User: The target is a LytTR family transcriptional regulator from Eubacteriales: MQLSALNGNKNDTLINVDFDEIIYFETSTIIHKVILHCKNRQVEFYSKMKDVENMIDERFCRCHNSFLINKDKIKEIDKKNRIVYMINGEECLVSTRGIKKLLNSEKEI

The starting antibody Fv, numbered sequentially along each chain (H: heavy, L: light; target residues unprefixed): VH: EVQLVESGGGLVQPGGSLRLSCVASGFTFSNHIMNWVRQAPGKGLEWLSYIFRSGDFIYYADSVKGRFTISRDNAKNSMYLQMNSLRAEDTAVYYCVRLSYVLLDDDSALVFDSWGQGTLVTVSS VL: DIVMTQSPLSLPVTPGEPASISCRSSQSLVNEGLNKLDWYLQKPGQSPQLLIYLASYRASGVPDRFSGSGSGTDFTLKISRVEAEDVGVYYCMQGLNGFTFGQGTRLEIK

Predicted structure:
């Protein structure tokens, strides 16, 4: 399955990204932009996180208002400090409610 | 302890060039968006540029766009500002500044939580 | 395009008296229920330091005599009892779309 987005940093060039390449999404410092994080590249595009949630599937979790992560790319969850470590060595914030969402998903598997 | 140390400031003629450096320690440099902020003598703060963690996204204030180039080398915990076509109004103290998330539960703020000591650039004929 | 305007630009105070600094933005700074407005203090001879974030949250180590308030376009920083160590220049900053500082308010002991 793929995400199609307009790269706001390259004259709105259309890109397609396989969900398996995606590690997480993060909100930008520019209003109404979202950053897509893959292993070897990052892409910034115009969207809101809520709209991104409608473009992806159940492997993804909105674990924090600023972060939408691929559960298949989680390395470790630090519940005490509320950090999710991704397989690329990067950190995502997770809220108290986000931790409950992540743990309930593992129980259903 | 977080430390940011700027260097490379000095006296330069109008139209000249300088390269500023910032060396970071006490944190995982590659996890942070880094910024340059300047302050002309007796004046206020002016944000100039930031560079995202991998260096893929760069933004400039209009006052320096096309003349200044920000870059980073994560292996050296370093950020740089190449300043070309310098003008008298570029005379300022230049600060290296770290942007970090402050932990709130579902919400977060990105704040300038660590500032270097600054390096003075003087552009004078 | 967001313009940040502070008043007053100069604020002489007597130690122990309250102080109030206004910051106004050219457009609302609210995004998803949060006011993207921060306050910084630059003490004489020092680099700026964070005081308040998201309009009203005190940064770590900031005394409770400092408080921030306001929403949308109008924001206020208050010091309930000014101390000599509070001397410096206070800046508001919008973080809604990029970053823009106000022109600063110089607080001085008279």
């Amino acid at each position: 399955m793929q995400l199609s987005a307009l790269n706001g940093n390259k004259n709105d060039t259309l890109i397609n990204v396989d969900f398996d390449e995606i590690i997480y999404f993060e909100t930008s410092t520019i209003i109404h932009k979202v950053i897509l994080h893959c292993k070897n590249r990052q892409v910034e595009f115009y969207s809101k996180m809520k709209d991104v949630e409608n473009m992806i599937d159940e492997r993804f979790c909105r674990c924090h208002n600023s972060f939408l992560i691929n559960k298949d790319k989680i390395k470790e969850i630090d519940k005490k400090n509320r950090i999710v470590y991704m397989i690329n060595g990067e950190e995502c914030l997770v809220s108290t409610r986000g931790i409950k969402k992540l743990l309930n998903s593992e129980k259903e598997i | 302890e977080v430390q940011l140390v700027e260097s490379g400031g000095g006296l330069v003629q109008p139209g000249g060039s300088l390269r500023l450096s910032c060396v970071a320690s006490g944190f995982t440099f590659s996890n942070h968006i880094m910024n340059w902020v300047r302050q002309a003598p007796g004046k206020g703060l002016e944000w100039l540029s930031y560079i995202f963690r991998s260096g893929d996204f760069i933004y400039y204030a209009d006052s320096v766009k096309g003349r200044f180039t920000i870059s980073r080398d994560n292996a050296k915990n370093s950020m740089y500002l190449q300043m070309n076509s310098l003008r008298a109004e570029d005379t300022a103290v230049y600060y290296c500044v770290r942007l970090s998330y402050v932990l709130l539960d579902d919400d977060s703020a990105l704040v300038f939580d660590s500032w270097g000591q600054g390096t003075l650039v003087t552009v004078s004929s | 395009d967001i313009v940040m305007t502070q008043s007053p630009l100069s604020l002489p105070v007597t130690p122990g008296e309250p102080a109030s600094i206004s910051c106004r933005s050219s457009q609302s700074l609210v995004n998803e229920g949060l006011n993207k407005l921060d306050w910084y203090l630059q003490k004489p001879g020092q680099s700026p330091q964070l005081l308040i974030y998201l309009a009203s949250y005190r940064a770590s180590g900031v005394p409770d005599r400092f408080s921030g308030s306001g929403s949308g376009t109008d924001f206020t920083l208050k010091i309930s009892r000014v101390e000599a160590e509070d001397v410096g220049v206070y800046y508001c900053m919008q973080g809604l779309n990029g970053f823009t500082f106000g022109q600063g308010t110089r607080l001085e002991i008279k």

Model: Every structure and binding outcome here is computed rather than measured.

User: Does combining H:S54L, H:L103K, H:L104F and L:F99I improve binding?

Model: No, predicted binding is far worse. Originally, H:S54 hydrogen-bonds to Q42, H:L103 rests against L93, H:L104 grazes H64 and R82, and L:F99 packs on T29. The mutant cannot be placed reliably on the target, so its contacts offer no explanation. The starting design remains the current lead.

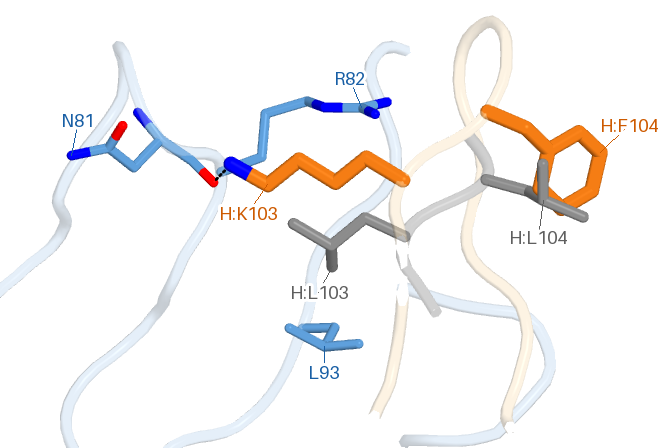
H:L103K and H:L104F beside N81, R82 and L93, with old side chains gray, new ones orange and target residues blue. Here and below, any dashes link polar atoms that lie close in one sampled model; the discussion ignores those that don't recur across predictions.

User: How do L:N31T and L:F99L affect the bound state?

Model: It is predicted to be destabilised. L:N31 in CDR-L1 only brushes I31, whereas L:F99 in CDR-L3 packs on T29. Neither replacement keeps a steady contact, and leucine may lack the ring's reach.

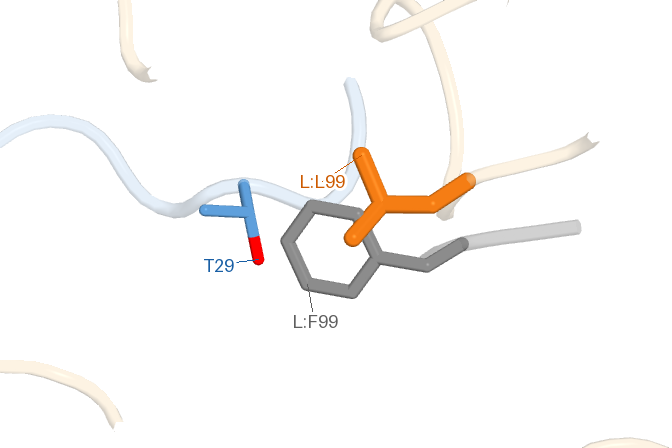
L:F99L beside T29.

User: Does the mutant with H:D105S and L:N97F hold on as well as before?

Model: No, it is expected to hold less well. In CDR-H3, serine gives up the aspartate's salt bridge with R82, bonding only through its backbone. L:F97 packs on I30 and I31 but loses the asparagine's hydrogen bond to the I31 backbone. Either loss could matter.

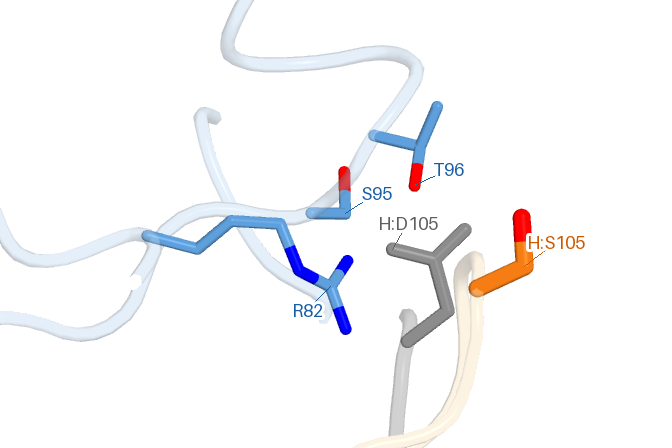
H:D105S with R82, S95 and T96.

User: In what direction, if any, do H:N31K, H:S54N, H:D56Q and H:D106E move binding?

Model: Upward, in the prediction. In CDR-H1, lysine turns a glancing contact with E91 into a salt bridge. H:N54 preserves the hydrogen bond to Q42, and H:Q56 adds one to its backbone. H:E106 keeps the bond to S95 and trades backbone bonds with H64 and N65 for contact with R97. Pairing opposite charges plausibly helps, though no substitution is tested alone. All four enter the current lead.

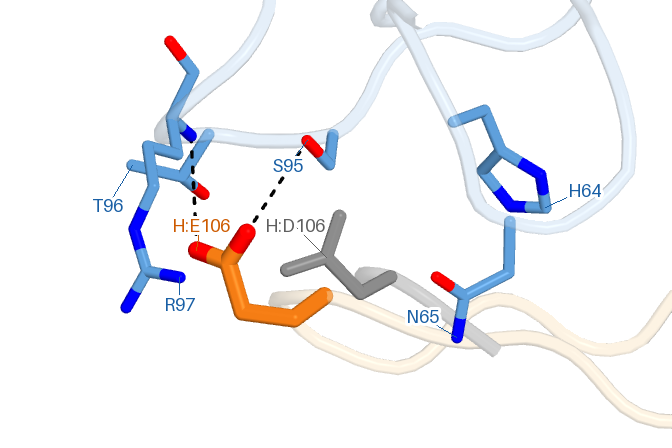
H:D106E with H64, N65, S95, T96 and R97.

User: Is binding lower or higher after H:Y59V, H:S108A, L:N97P and L:G98S?

Model: Much lower, as modelled. H:Y59 in CDR-H2 packs on I30 and hydrogen-bonds to K33 and E44; valine has no hydroxyl and hardly reaches I30. CDR-L3 loses both L:N97's packing on I31 and L:G98's backbone bond with T29, perhaps because proline reshapes the loop. Position H:108 stays marginal.

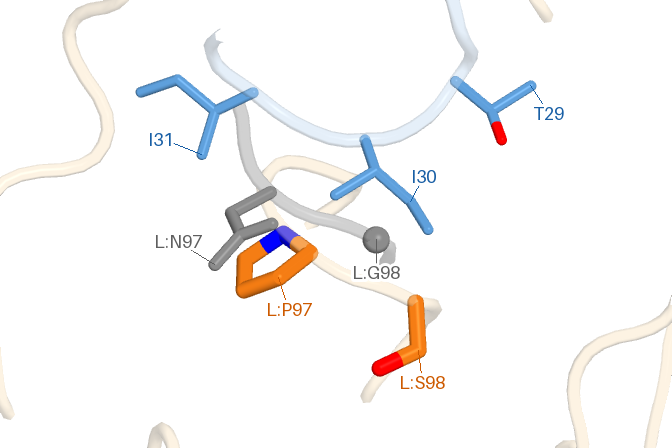
L:N97P and L:G98S beside T29, I30 and I31.

User: Do H:L104I and H:S108E improve binding?

Model: No, they are predicted to weaken it. Glutamate packs on H64 and S66 and hydrogen-bonds to S66, where serine barely reached. However, H:I104 loses leucine's backbone bond to R82. Branching close to the backbone may suit this part of CDR-H3 poorly, but that is uncertain.

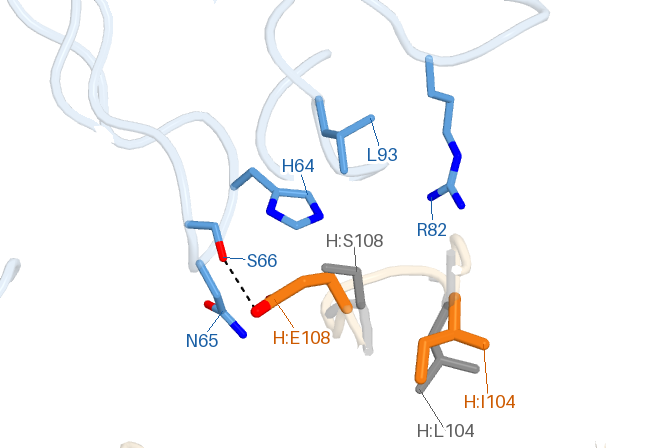
H:S108E and H:L104I with H64, N65, S66, R82 and L93.

User: What do H:N54L, H:Y101S, L:L96P and L:F99M do to the bound state?

Model: They destabilise it greatly in the prediction. H:L54 cannot make asparagine's hydrogen bond to Q42, and H:S101 abandons the hydrophobic patch of F67 and L93 that tyrosine covered. L:P96 swaps packing on I31 for a backbone bond, while L:M99 leaves T29. Losing both aromatic contacts is a plausible cause.

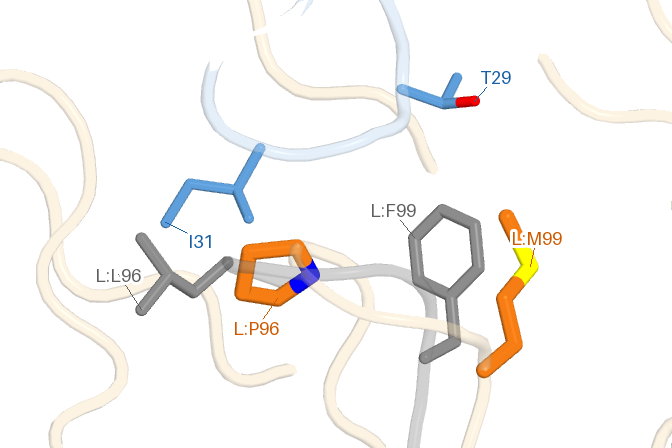
L:L96P and L:F99M beside T29 and I31.

User: With H:Q56Y, H:Y59V, H:L99F and H:D105Q, does the antibody hold on as well?

Model: No, its predicted hold is far weaker. H:Y56 packs on Q42 but no longer bonds to its backbone. H:F99 loses leucine's faint touch on T29, and H:Q105 retains only part of the backbone bonding to R82 and T96. H:V59 contacts I30 but again forfeits K33 and E44, suggesting that tyrosine's hydroxyl matters.

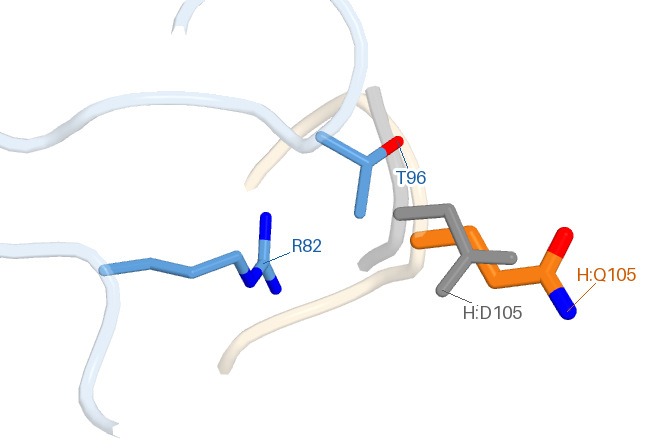
H:D105Q with R82 and T96.

User: Which way do H:K31R, H:Y59W, H:Y101L and H:L104G move binding?

Model: Sharply downward, by prediction. Arginine preserves the E91 salt bridge, making it a less likely culprit. H:W59 packs on N9 and I30 without bonding to K33 or E44, so an aromatic ring alone may not suffice. H:L101 keeps L93 but loses F67, and H:G104 lets go of R82, possibly loosening the loop.

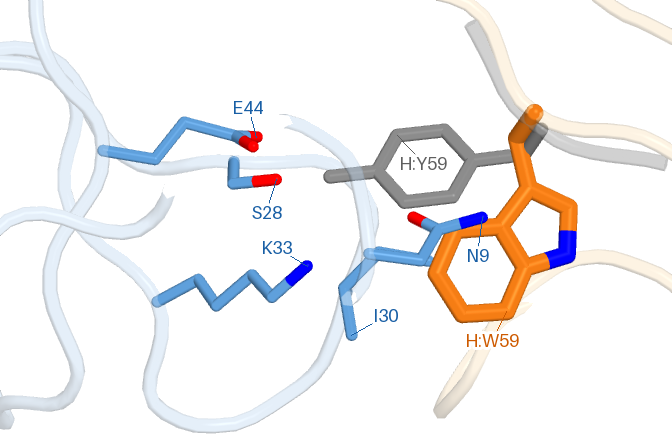
H:Y59W among N9, S28, I30, K33 and E44.

User: Is binding lower or higher with L:G95A and L:G98L?

Model: It is predicted to be higher. L:L98 keeps glycine's backbone bond with T29 and adds packing on I30, a natural partner for a hydrophobic side chain. L:A95 loses only a faint touch on T29. Elsewhere, H:Y101 regains a hydrogen bond to E26 and H:D105 its salt bridge with R82, so the benefit may be shared. Both substitutions join the current lead.

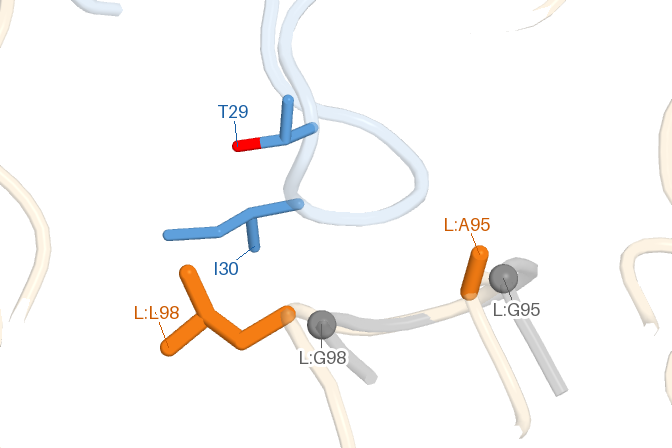
L:G98L and L:G95A beside T29 and I30.

User: Does the set H:F57I, H:D105P, L:L98G and L:F99H improve binding?

Model: No, modelled binding is worse. H:F57 lies across the target's strands at I35, Q42, V43 and E44, whereas isoleucine reaches only Q42. L:G98 gives up I30, and L:H99 gives up T29. H:P105 loses the R82 salt bridge but bonds through its backbone to R82 and T96. The widespread loss of packing may explain the decline.

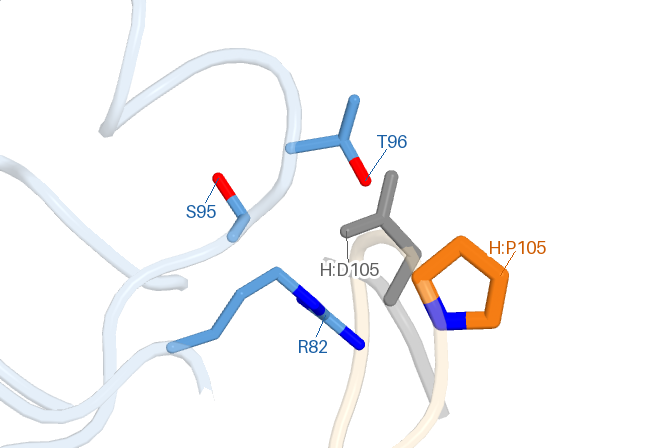
H:D105P with R82, S95 and T96.

User: How would you characterise the impact of H:Y59E, H:D107T, H:S108D and L:L98M on the bound state?

Model: The computed bound state is destabilised. H:E59 keeps I30 but bonds to neither K33 nor E44, whose like charge may repel it. H:T107 loses aspartate's hydrogen bond to N65, and L:M98 keeps the T29 backbone bond without packing on I30. H:D108 gains contacts with N65 and S66, apparently too little to compensate.

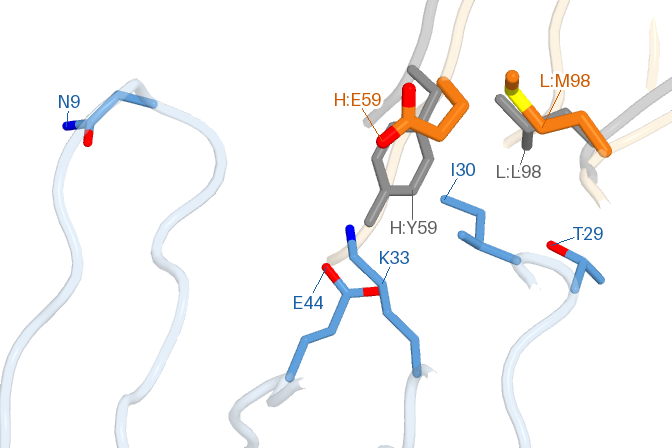
H:Y59E and L:L98M with N9, T29, I30, K33 and E44.

User: Does a mutant carrying H:F52L, H:L104V, H:L110V and L:N31D hold on as well?

Model: No, it is expected to hold far less well. In CDR-H2, H:L52 keeps the ring's contact with I35 but loses H37. H:V104 loses a light touch on H64 and R82, and H:V110 skims T29 as before. L:D31 stops packing on I31, while L:L96 loses its backbone bond there. These modest changes do not clearly explain so large a drop.

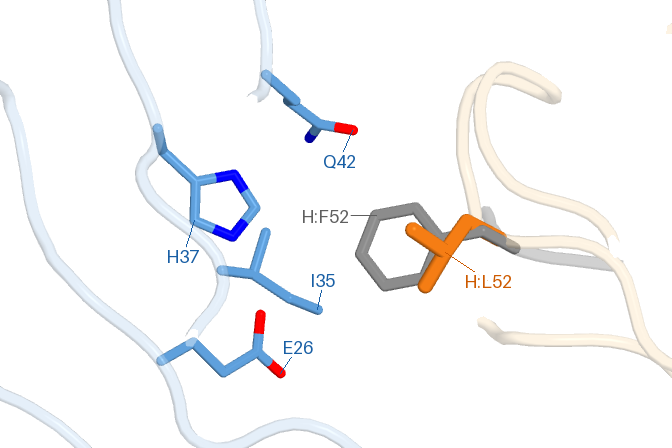
H:F52L with E26, I35, H37 and Q42.

User: Where do H:F52S, H:L104A, H:D105P and L:Y57N take binding?

Model: Upward, according to the prediction. H:S52 loses the packing on I35 and H37, and position L:57 has no steady contact before or after. H:A104 gains a backbone bond to R82, while H:P105 gives up the salt bridge and bonds to T96 through its backbone. Alanine beside a rigid proline may favor this loop shape, but proline also appeared in a weaker mutant, and the contacts do not settle the cause. All four carry into the current lead.

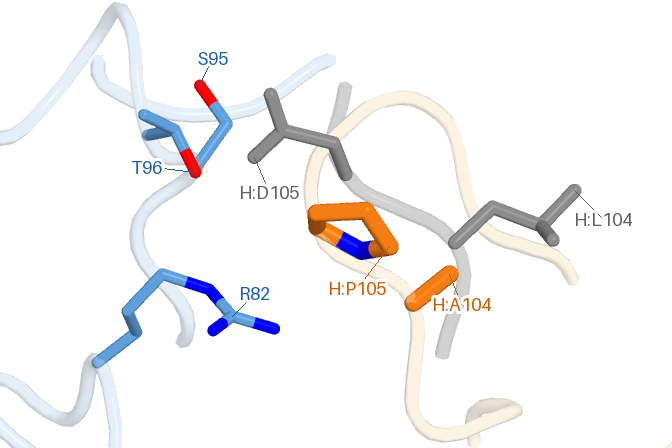
H:D105P and H:L104A with R82, S95 and T96.

User: Which design is best overall?

Model: This last mutant, predicted to bind far better than the start: VH: EVQLVESGGGLVQPGGSLRLSCVASGFTFSKHIMNWVRQAPGKGLEWLSYISRNGQFIYYADSVKGRFTISRDNAKNSMYLQMNSLRAEDTAVYYCVRLSYVLAPEDSALVFDSWGQGTLVTVSS VL: DIVMTQSPLSLPVTPGEPASISCRSSQSLVNEGLNKLDWYLQKPGQSPQLLIYLASNRASGVPDRFSGSGSGTDFTLKISRVEAEDVGVYYCMQALNLFTFGQGTRLEIK

It carries H:N31K, H:F52S, H:S54N, H:D56Q, H:L104A, H:D105P, H:D106E, L:Y57N, L:G95A and L:G98L.

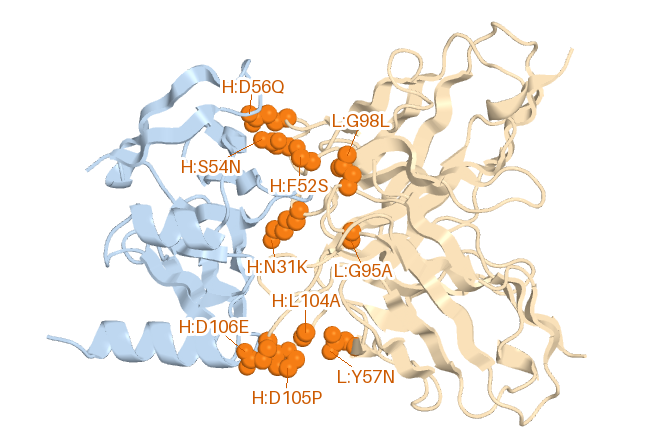
The final complex, with the target pale blue, the binder pale orange and side chains that differ from the start as orange spheres.

User: What does this target want from a binder?

Model: The predictions favor aromatic and hydrophobic packing, edged by polar contacts, although grouped substitutions leave individual roles inferred. The T29 to I31 loop suits H:Y50 and L:F99 against T29, leucines at L:96 and L:98, and L:N97 bonding to the I31 backbone. Tyrosine is preferred at H:59, spanning I30 and E44, and at H:101, covering F67 and L93 while bonding to E26. H:F57 covers Q42 to E44, with H:Q56 bonding alongside.

Favored charge pairs are H:K31 with E91, H:R53 with E26 and L:E32 with R62. In CDR-H3, H:A104 and H:P105 meet R82 and T96 through their backbones, and H:E106 lies against R97. The best design manages without a ring at H:52 or an acid at H:105.

The predictions argue against replacing H:F57, H:Y59, H:Y101 or L:F99. Proline at L:96 or L:97, leucine at H:54, acids at H:108, and glycine, valine, isoleucine or phenylalanine at H:104 also appear only in mutants predicted to bind less well.